Designing a nanobody against a bacterial nitrate reductase

A glutamine on one of the target's strands sits at the heart of this site, with small hydrophobic side chains nearby and loops carrying prolines and glutamates on either side. The target is a bacterial nitrate reductase, possibly just one domain of it, and the binder is a 119-residue nanobody.

Target sequence: MRALKAAARTLFDAADDDAVVVNELSCTEPGCPPIETVVALLRAGSEPRQVKVHKPVGEVTEDDLRVAIQKGHEHRHPSG

Starting nanobody: QVKLQESGGGLVQPGESLTLSCAVSVRLSSIFWVGWYRQAPGKQREMVASIVIGGVAAYLDSVKGRFTVSRDNTKNTVKLQMNSLKPEDTAIYYCNANKLYSDGSEQYWGQGTQVTVSS

Predicted structure:
Amino acid sequence: MRALKAAARTLFDAADDDAVVVNELSCTEPGCPPIETVVALLRAGSEPRQVKVHKPVGEVTEDDLRVAIQKGHEHRHPSG
Amino acid sequence: QVKLQESGGGLVQPGESLTLSCAVSVRLSSIFWVGWYRQAPGKQREMVASIVIGGVAAYLDSVKGRFTVSRDNTKNTVKLQMNSLKPEDTAIYYCNANKLYSDGSEQYWGQGTQVTVSS
């Protein structure tokens, strides 16, 4: 948990005043994954920035998190 | 479908307080975060406060120390306590909820409640 939050702070480029949270969510509704981990950056004056990893929190690796955060950046960054 | 209804707006004098409430039509445990936004005429909408399902909150610097956001899962409400109100806080205040779905999320908006702080 502590190492995962530290990695997330680095990958999000979080400032000291930013909060990083890690929550495990479960959902029984159709279309929801049964168990997933959500990592979010809370920054003053901005919407929470969030990524999801489709694993229980204990199974999430730093590589999982790096890939999830990178995919968010690449999605916002089309050539042209 | 998630419905949000704001209440508690009104006309106040500088230095007074208001409490805004946001009633949510589904259990708050299914909502990852709730935000309070405000928009004054001719200005961009800005987020003044947010609170995630675990209770961690963030605030716009200009309201930090004056505004407090809280959530009550048993009453399915999110509140914004606004103290020491200033004329620059005049705006329509909107409640917004982010609900997670299987491979995405969806935001739901209330209709807004007017807050006017007379100058």

Every structure here is computed, and every verdict on binding is a prediction drawn from those structures, with nothing measured. Residues are numbered sequentially along each chain, without an antibody numbering scheme. Each step mutates the running best, at first the starting nanobody, and is compared with it. All mutations are in the binder.

Step 1. Problem: F32, in CDR1, rests against target V38, A40 and Q50. If we introduce F32L, does predicted binding go down? Solution: Yes, it drops, and F32 stays. The variant has no reliable modelled pose, so its contacts are unknown. Leucine is hydrophobic too, but it probably covers this strand surface less well than a flat ring.

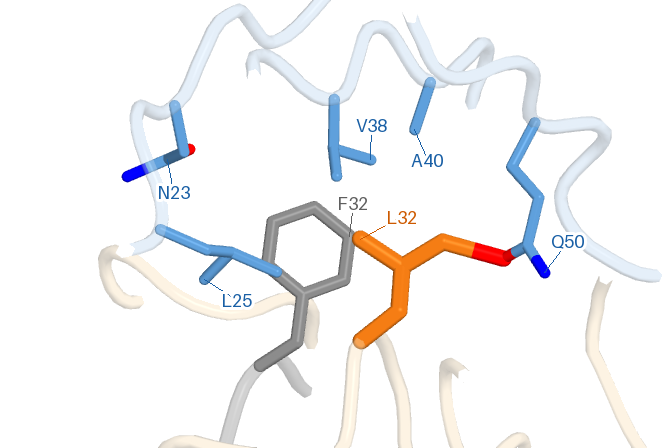
F32L beside target N23, L25, V38, A40 and Q50, with the old side chain in gray, the new one in orange and target residues in blue. Each close-up shows one of several predicted models, with close polar atoms joined by dashes; a bond that most other predictions lack is treated as absent in the text.

Step 2. Problem: Q107, in CDR3, hydrogen-bonds to target E47. If we make Q107N, do we lose predicted affinity? Solution: No, it is about the same, and the running best is unchanged. The shorter amide makes no lasting contact with the target, and binder S102 loses its contact with target C32. Neither loss seems to cost much.

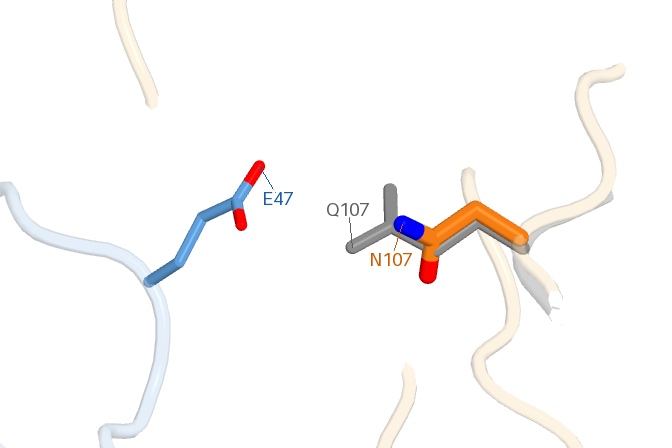
Q107N near target E47.

Step 3. Problem: W33, in CDR1, lies against target E47 and P48 and hydrogen-bonds to target Q50. Y101, in CDR3, bonds through its backbone to target K52. Does W33Y/Y101V make the nanobody bind better in the model? Solution: No, it is predicted to bind worse, and the pair is dropped. No dependable pose emerges. Tyrosine may not replace the broad indole and its NH donor, or valine may disturb CDR3, but the effects cannot be separated.

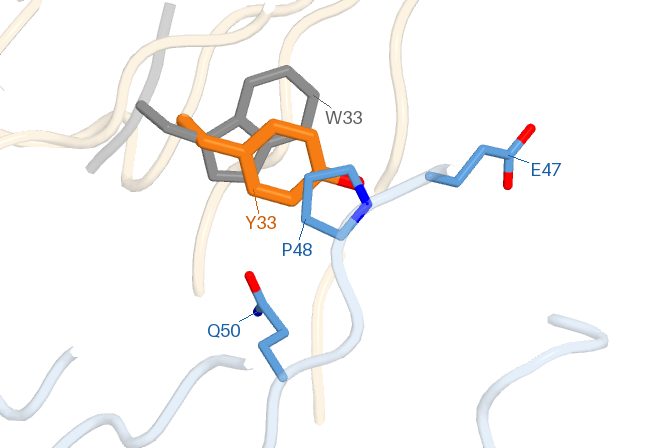
W33Y with target E47, P48 and Q50.

Step 4. Problem: Alanine would remove the amide that links binder Q107 to target E47. For predicted binding, is Q107A an upgrade or a downgrade? Solution: Neither; it is a sideways move and is not adopted. A107 has no persistent target contact. Together with step 2, this suggests the bond is dispensable, perhaps because framework residue Y37 also bonds to that glutamate.

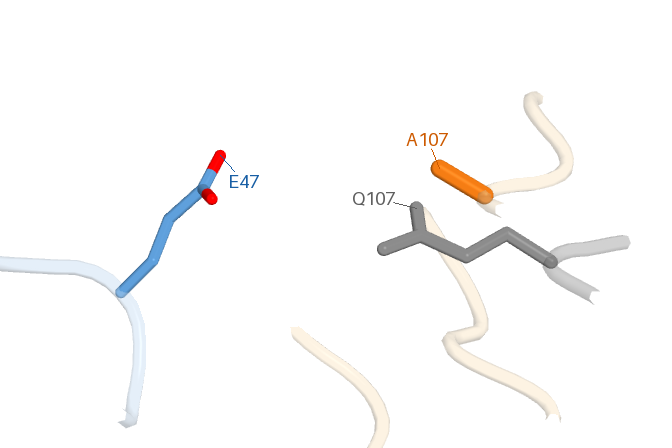
Q107A near target E47.

Step 5. Problem: G104, in CDR3, only grazes target K52. Does G104D favour binding in the model, or disfavour it? Solution: It disfavours it, so glycine stays. An acid near a lysine might suggest a salt bridge, but there is no trustworthy pose to show one. The loop may need the backbone freedom of glycine, or may tolerate another acid beside binder D103 poorly.

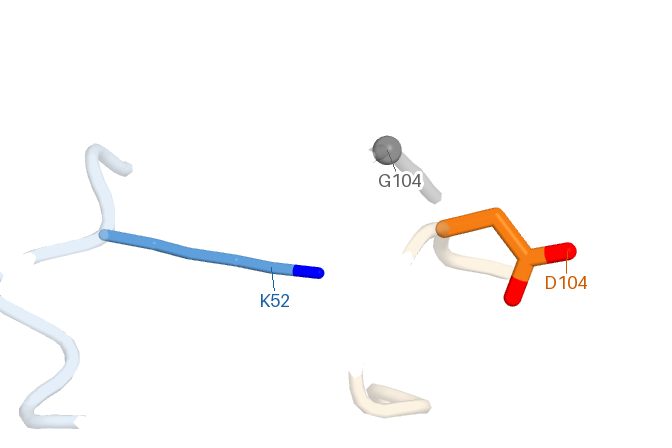
G104D near target K52.

Step 6. Problem: V52, in CDR2, nestles against target V21 and L42. If we introduce V52R, does predicted binding go down? Solution: Yes, it drops sharply, and the mutation is discarded. The model cannot place the variant with confidence. A long, charged side chain is probably hard to fit against a hydrophobic patch that offers no compensation for burying the charge.

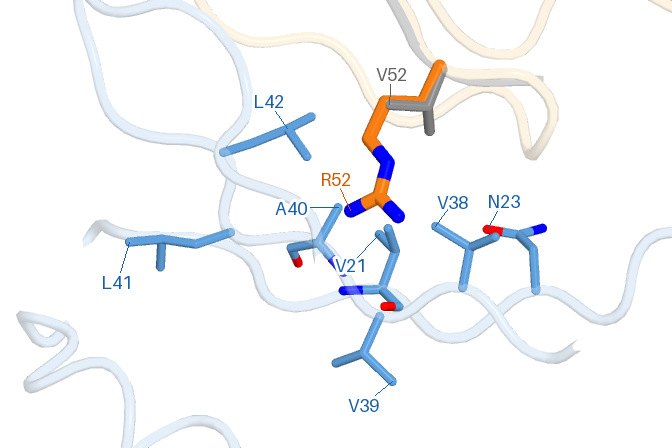
V52R laid onto the earlier design's pose, with target residues including V21, A40 and L42.

Step 7. Problem: The ring of binder F32 covers target V38, A40 and Q50, and tyrosine would add a hydroxyl at its tip. If we make F32Y, do we lose predicted affinity? Solution: No, we gain it, and this becomes the running best. Y32 keeps those contacts, extends to target N23 and L25, and hydrogen-bonds to N23. The likely benefit is a polar partner gained without sacrificing the ring.

Other contacts shift too. Binder S102 gains hydrogen bonds to target E29 and H54, while binder K99 loses its salt bridge to E29. Binder V52 and I53 lose touch with target V21 and N23, respectively.

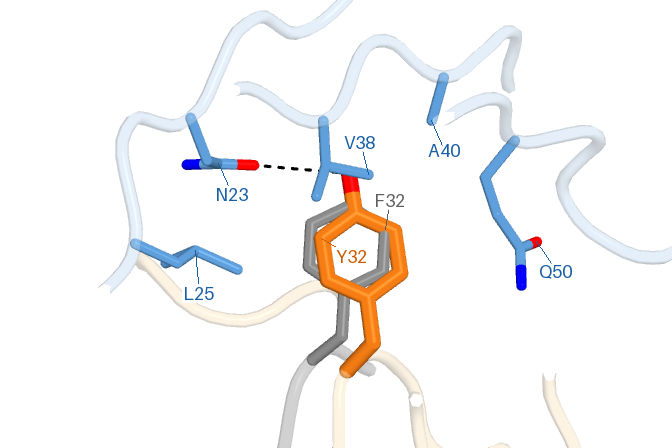
F32Y with target N23, L25, V38, A40 and Q50.

Step 8. Problem: Binder Y32 now spans target N23, L25, V38, A40 and Q50, with a hydrogen bond to N23. Does Y32S, a hydroxyl without the ring, improve predicted binding? Solution: No, it is much worse, and Y32 stays. S32 only hydrogen-bonds to target Q50. Binder I53 picks up target N23, and binder L100 trades target V38 for L25. The hydroxyl apparently needs the ring, both to reach N23 and to cover the hydrophobic surface on the way.

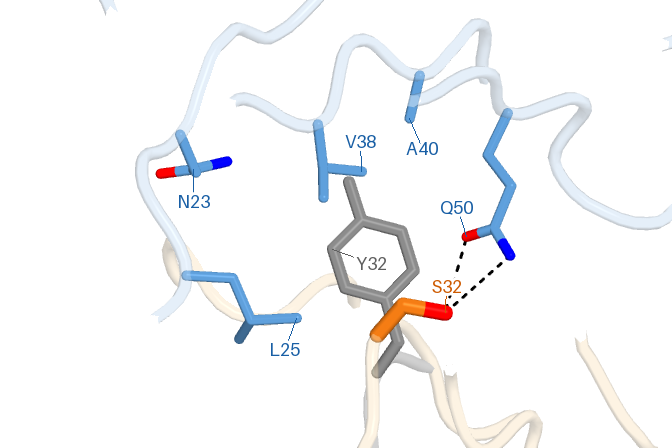
Y32S with target N23, L25, V38, A40 and Q50.

Step 9. Problem: Binder W33 contacts target E47, P48 and Q50, while A57 in CDR2 just brushes target L42. For predicted binding, is W33D/A57W an upgrade or a downgrade? Solution: A large downgrade, and neither mutation is kept. No reliable pose is found. Aspartate removes an aromatic surface and puts negative charge near target E47, while tryptophan at 57 may crowd the interface. Either could be responsible.

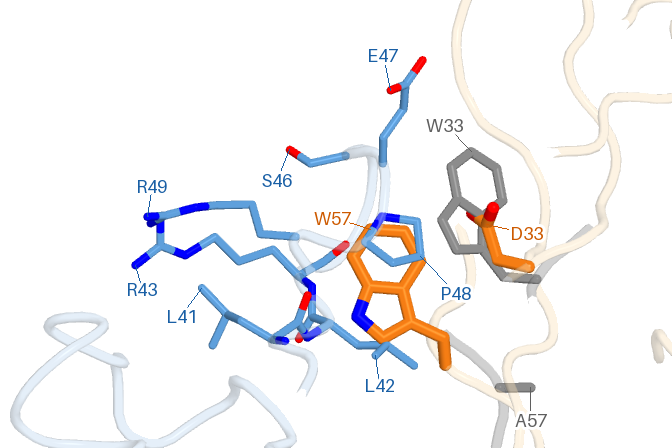
W33D/A57W laid onto the earlier design's pose, with target residues including L42, E47 and P48.

Step 10. Problem: Binder S50, in CDR2, touches target P48. Does S50D favour predicted binding or disfavour it? Solution: It disfavours it, and serine stays. D50 still touches P48, but the neighbouring framework contacts change. Binder Y37 loses its hydrogen bond to target E47, and binder M47 leaves target E47 and P48 while gaining G45. The new carboxylate may repel E47 and displace that target loop.

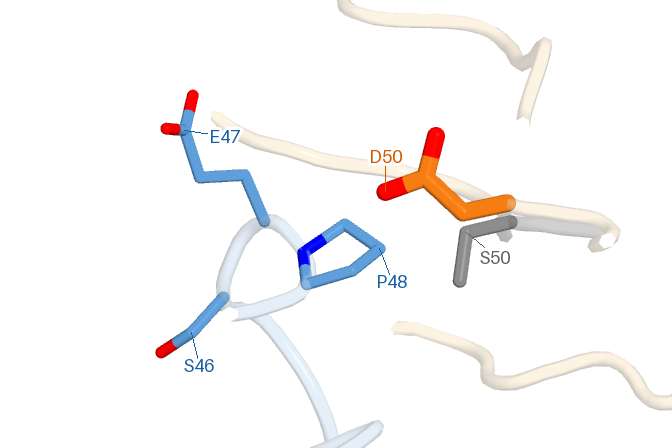
S50D with target S46, E47 and P48.

Step 11. Problem: Binder Y32 lays its ring across target V38 and A40, reaches L25 and bonds to N23. If we introduce the larger ring of Y32W, does predicted binding go down? Solution: Yes, steeply, so Y32 is retained. W32 touches target V21, N23, V38, A40 and Q50, but loses L25 and the bond to N23. Binder S102 also loses its contact with target C32 and its backbone bond to H54. Ring shape and the position of the polar group seem to matter more than area.

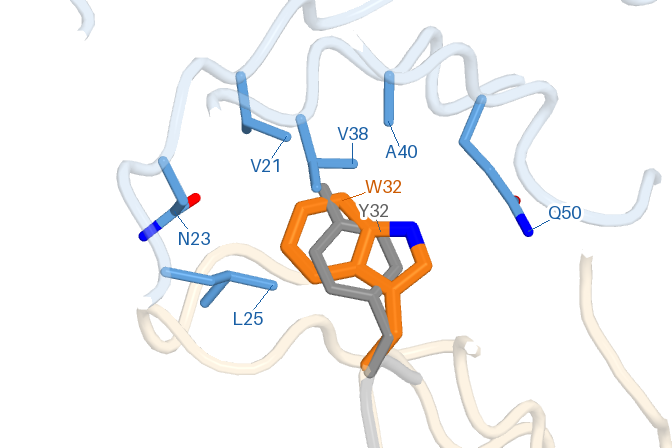
Y32W with target V21, N23, L25, V38, A40 and Q50.

Step 12. Problem: N98, in CDR3, hydrogen-bonds to target Q50. If we make N98S, do we lose predicted affinity? Solution: Yes, it falls, and N98 stays. Serine only skims Q50, and binder Y101 and S102 both loosen their hold on target E29. The shorter side chain probably cannot reproduce the amide's bond. Compared with Q107, this suggests that hydrogen bonds differ considerably in value.

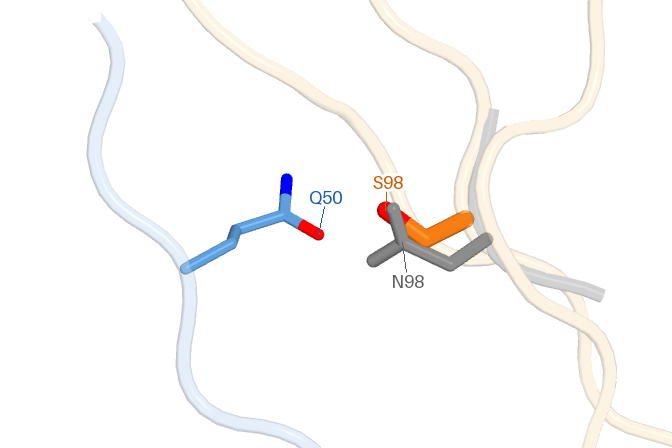
N98S near target Q50.

Step 13. Problem: I53, in CDR2, leans on target L25, and binder N98 bonds to target Q50. Does I53V/N98V make the nanobody bind better in the model? Solution: No, predicted binding is much worse, and the pair is dropped. The pose is too uncertain to read. Valine cannot supply the side-chain bond to Q50, which fits step 12, but shortening I53 may contribute as well.

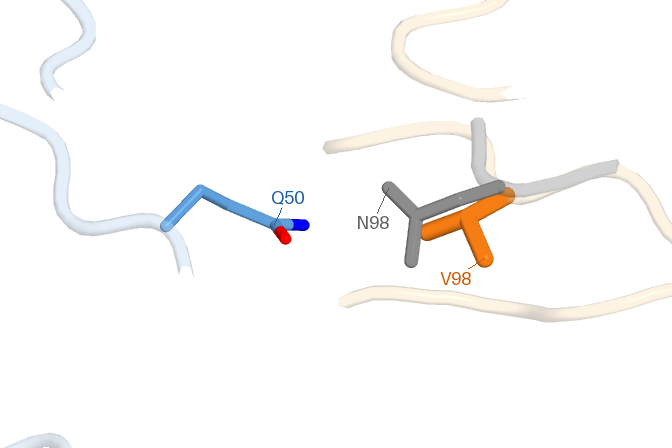
N98V laid onto the earlier design's pose, near target Q50.

Step 14. Problem: V56, in CDR2, meets target V21 and L42, while L100, in CDR3, meets target V38 and K52. For predicted binding, is V56I/L100A an upgrade or a downgrade? Solution: A severe downgrade, and the running best stands. The model settles on no convincing pose. Alanine may leave a gap where leucine sat, and isoleucine may be too bulky at 56, but this pair cannot tell us which matters.

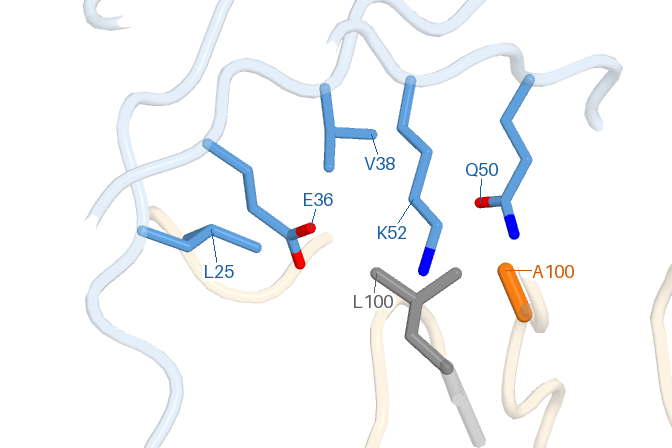
L100A with target L25, E36, V38, Q50 and K52.

Step 15. Problem: Binder V56 sits against the hydrophobic target residues V21 and L42. Does V56F favour predicted binding or disfavour it? Solution: It disfavours it, so valine stays. F56 touches the same residues, but binder Y37 loses its packing against target E47, and binder Y101 and S102 lose contacts with target E29. The extra bulk finds no new partner and may nudge the whole nanobody out of position.

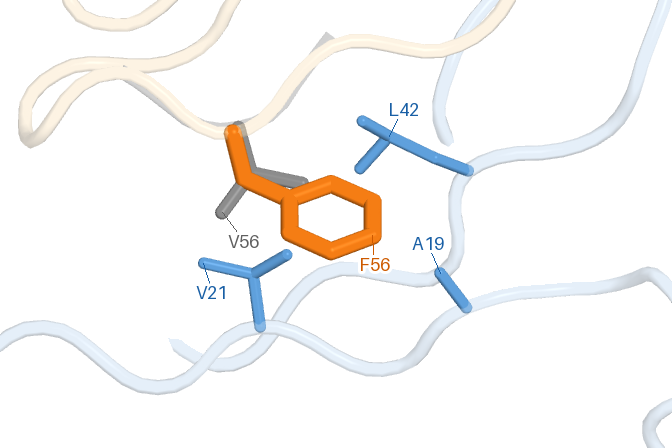
V56F with target A19, V21 and L42.

Step 16. Problem: N96, at the base of CDR3, has no regular contact with the target. If we introduce N96Y, does predicted binding go down? Solution: Yes, it drops, and the mutation is set aside. Y96 makes only glancing contact with target E47. Binder V52 regains target V21, but binder M47 loses target P48 and binder S102 loses its bonds to target E29. The large ring may disturb its neighbours while adding little itself.

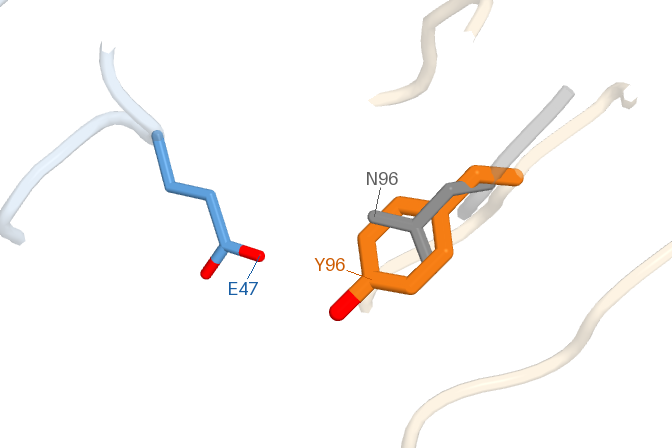
N96Y near target E47.

Step 17. Problem: Binder Y32 bonds to target N23 and covers L25, V38, A40 and Q50. If we make Y32M, a flexible hydrophobic replacement, do we lose predicted affinity? Solution: Yes, it falls a long way, and tyrosine stays. No credible pose results. Across leucine, serine, tryptophan and methionine, the inference is that this position suits a single flat ring, preferably tipped with a hydroxyl.

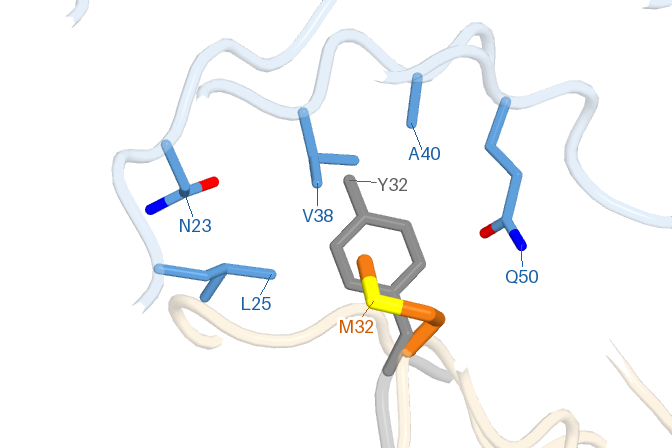
Y32M with target N23, L25, V38, A40 and Q50.

Step 18. Problem: S102, in CDR3, touches target C32 and hydrogen-bonds to target E29 and H54, while binder Q107 bonds to target E47. Does S102Y/Q107N make the nanobody bind better in the model? Solution: Yes, predicted binding goes up, and both mutations join the running best. Y102 lies against target C32, P33 and H54, with backbone bonds to K52 and H54, while N107 hardly reaches target E47. Binder L100 loses target V38, and binder Y101 loses target E29.

Q107N alone made little difference in step 2, although on an earlier design. The tyrosine is therefore the likelier cause, its ring covering loop surface that serine could not reach.

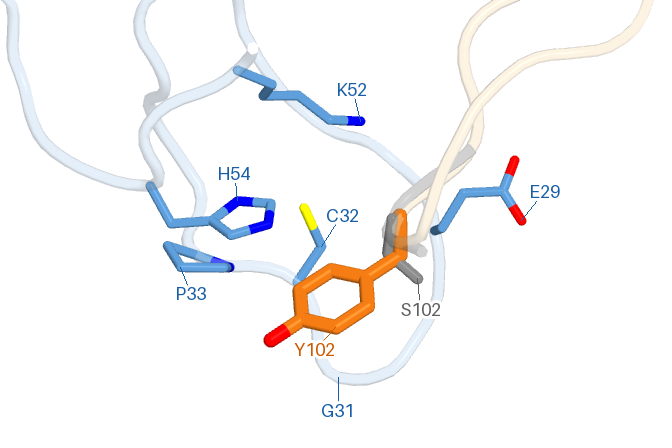
S102Y with target E29, G31, C32, P33, K52 and H54.

Step 19. Problem: D103, in CDR3, makes no sustained contact with the target. For predicted binding, is D103A an upgrade or a downgrade? Solution: An upgrade, and it becomes the running best. A103 makes no sustained contact either, so its own contacts do not explain the gain. Its neighbour Y102, however, now lies against target E29, forms a backbone bond with it, and hydrogen-bonds to the backbone of target G31. Removing an acid may let CDR3 settle closer to this glutamate-bearing loop.

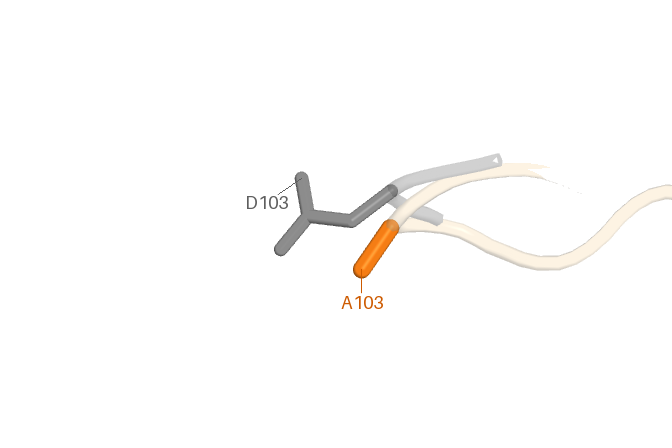
D103A, with no target residue close enough to be drawn.

The best design overall carries F32Y/S102Y/D103A/Q107N. It is predicted to bind far better than the starting nanobody, although the modelled interface is only moderately confident.

Final nanobody: QVKLQESGGGLVQPGESLTLSCAVSVRLSSIYWVGWYRQAPGKQREMVASIVIGGVAAYLDSVKGRFTVSRDNTKNTVKLQMNSLKPEDTAIYYCNANKLYYAGSENYWGQGTQVTVSS

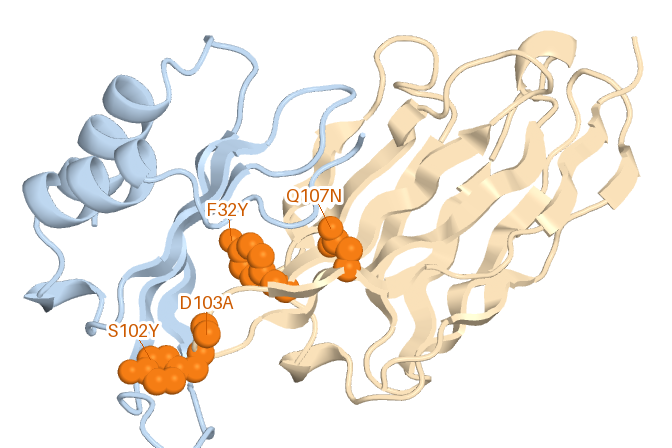
The whole final complex, with the target in pale blue, the binder in pale orange and the side chains that differ from the start as orange spheres.

What does this target want from a binder? The predictions favour a tyrosine at binder position 32, covering target L25, V38 and A40 while bonding to N23. They also appear to favour a tyrosine at 102, against the target loop from E29 to P33 and against H54, with a small uncharged neighbour at 103.

Target Q50 takes hydrogen bonds from binder W33 and N98. The amide at 98 looks worth keeping, as does the tryptophan, though it was only changed alongside other mutations. Binder Y37, M47 and S50 hold the target loop around E47 and P48, and the compact hydrophobic side chains of binder V52, I53 and V56 meet target L42, L25 and V21. Position 107 seems tolerant.

The predictions disfavour acids at binder positions 50, 103 and 104, arginine at 52, large rings at 56 and 96, and non-aromatic or oversized side chains at 32.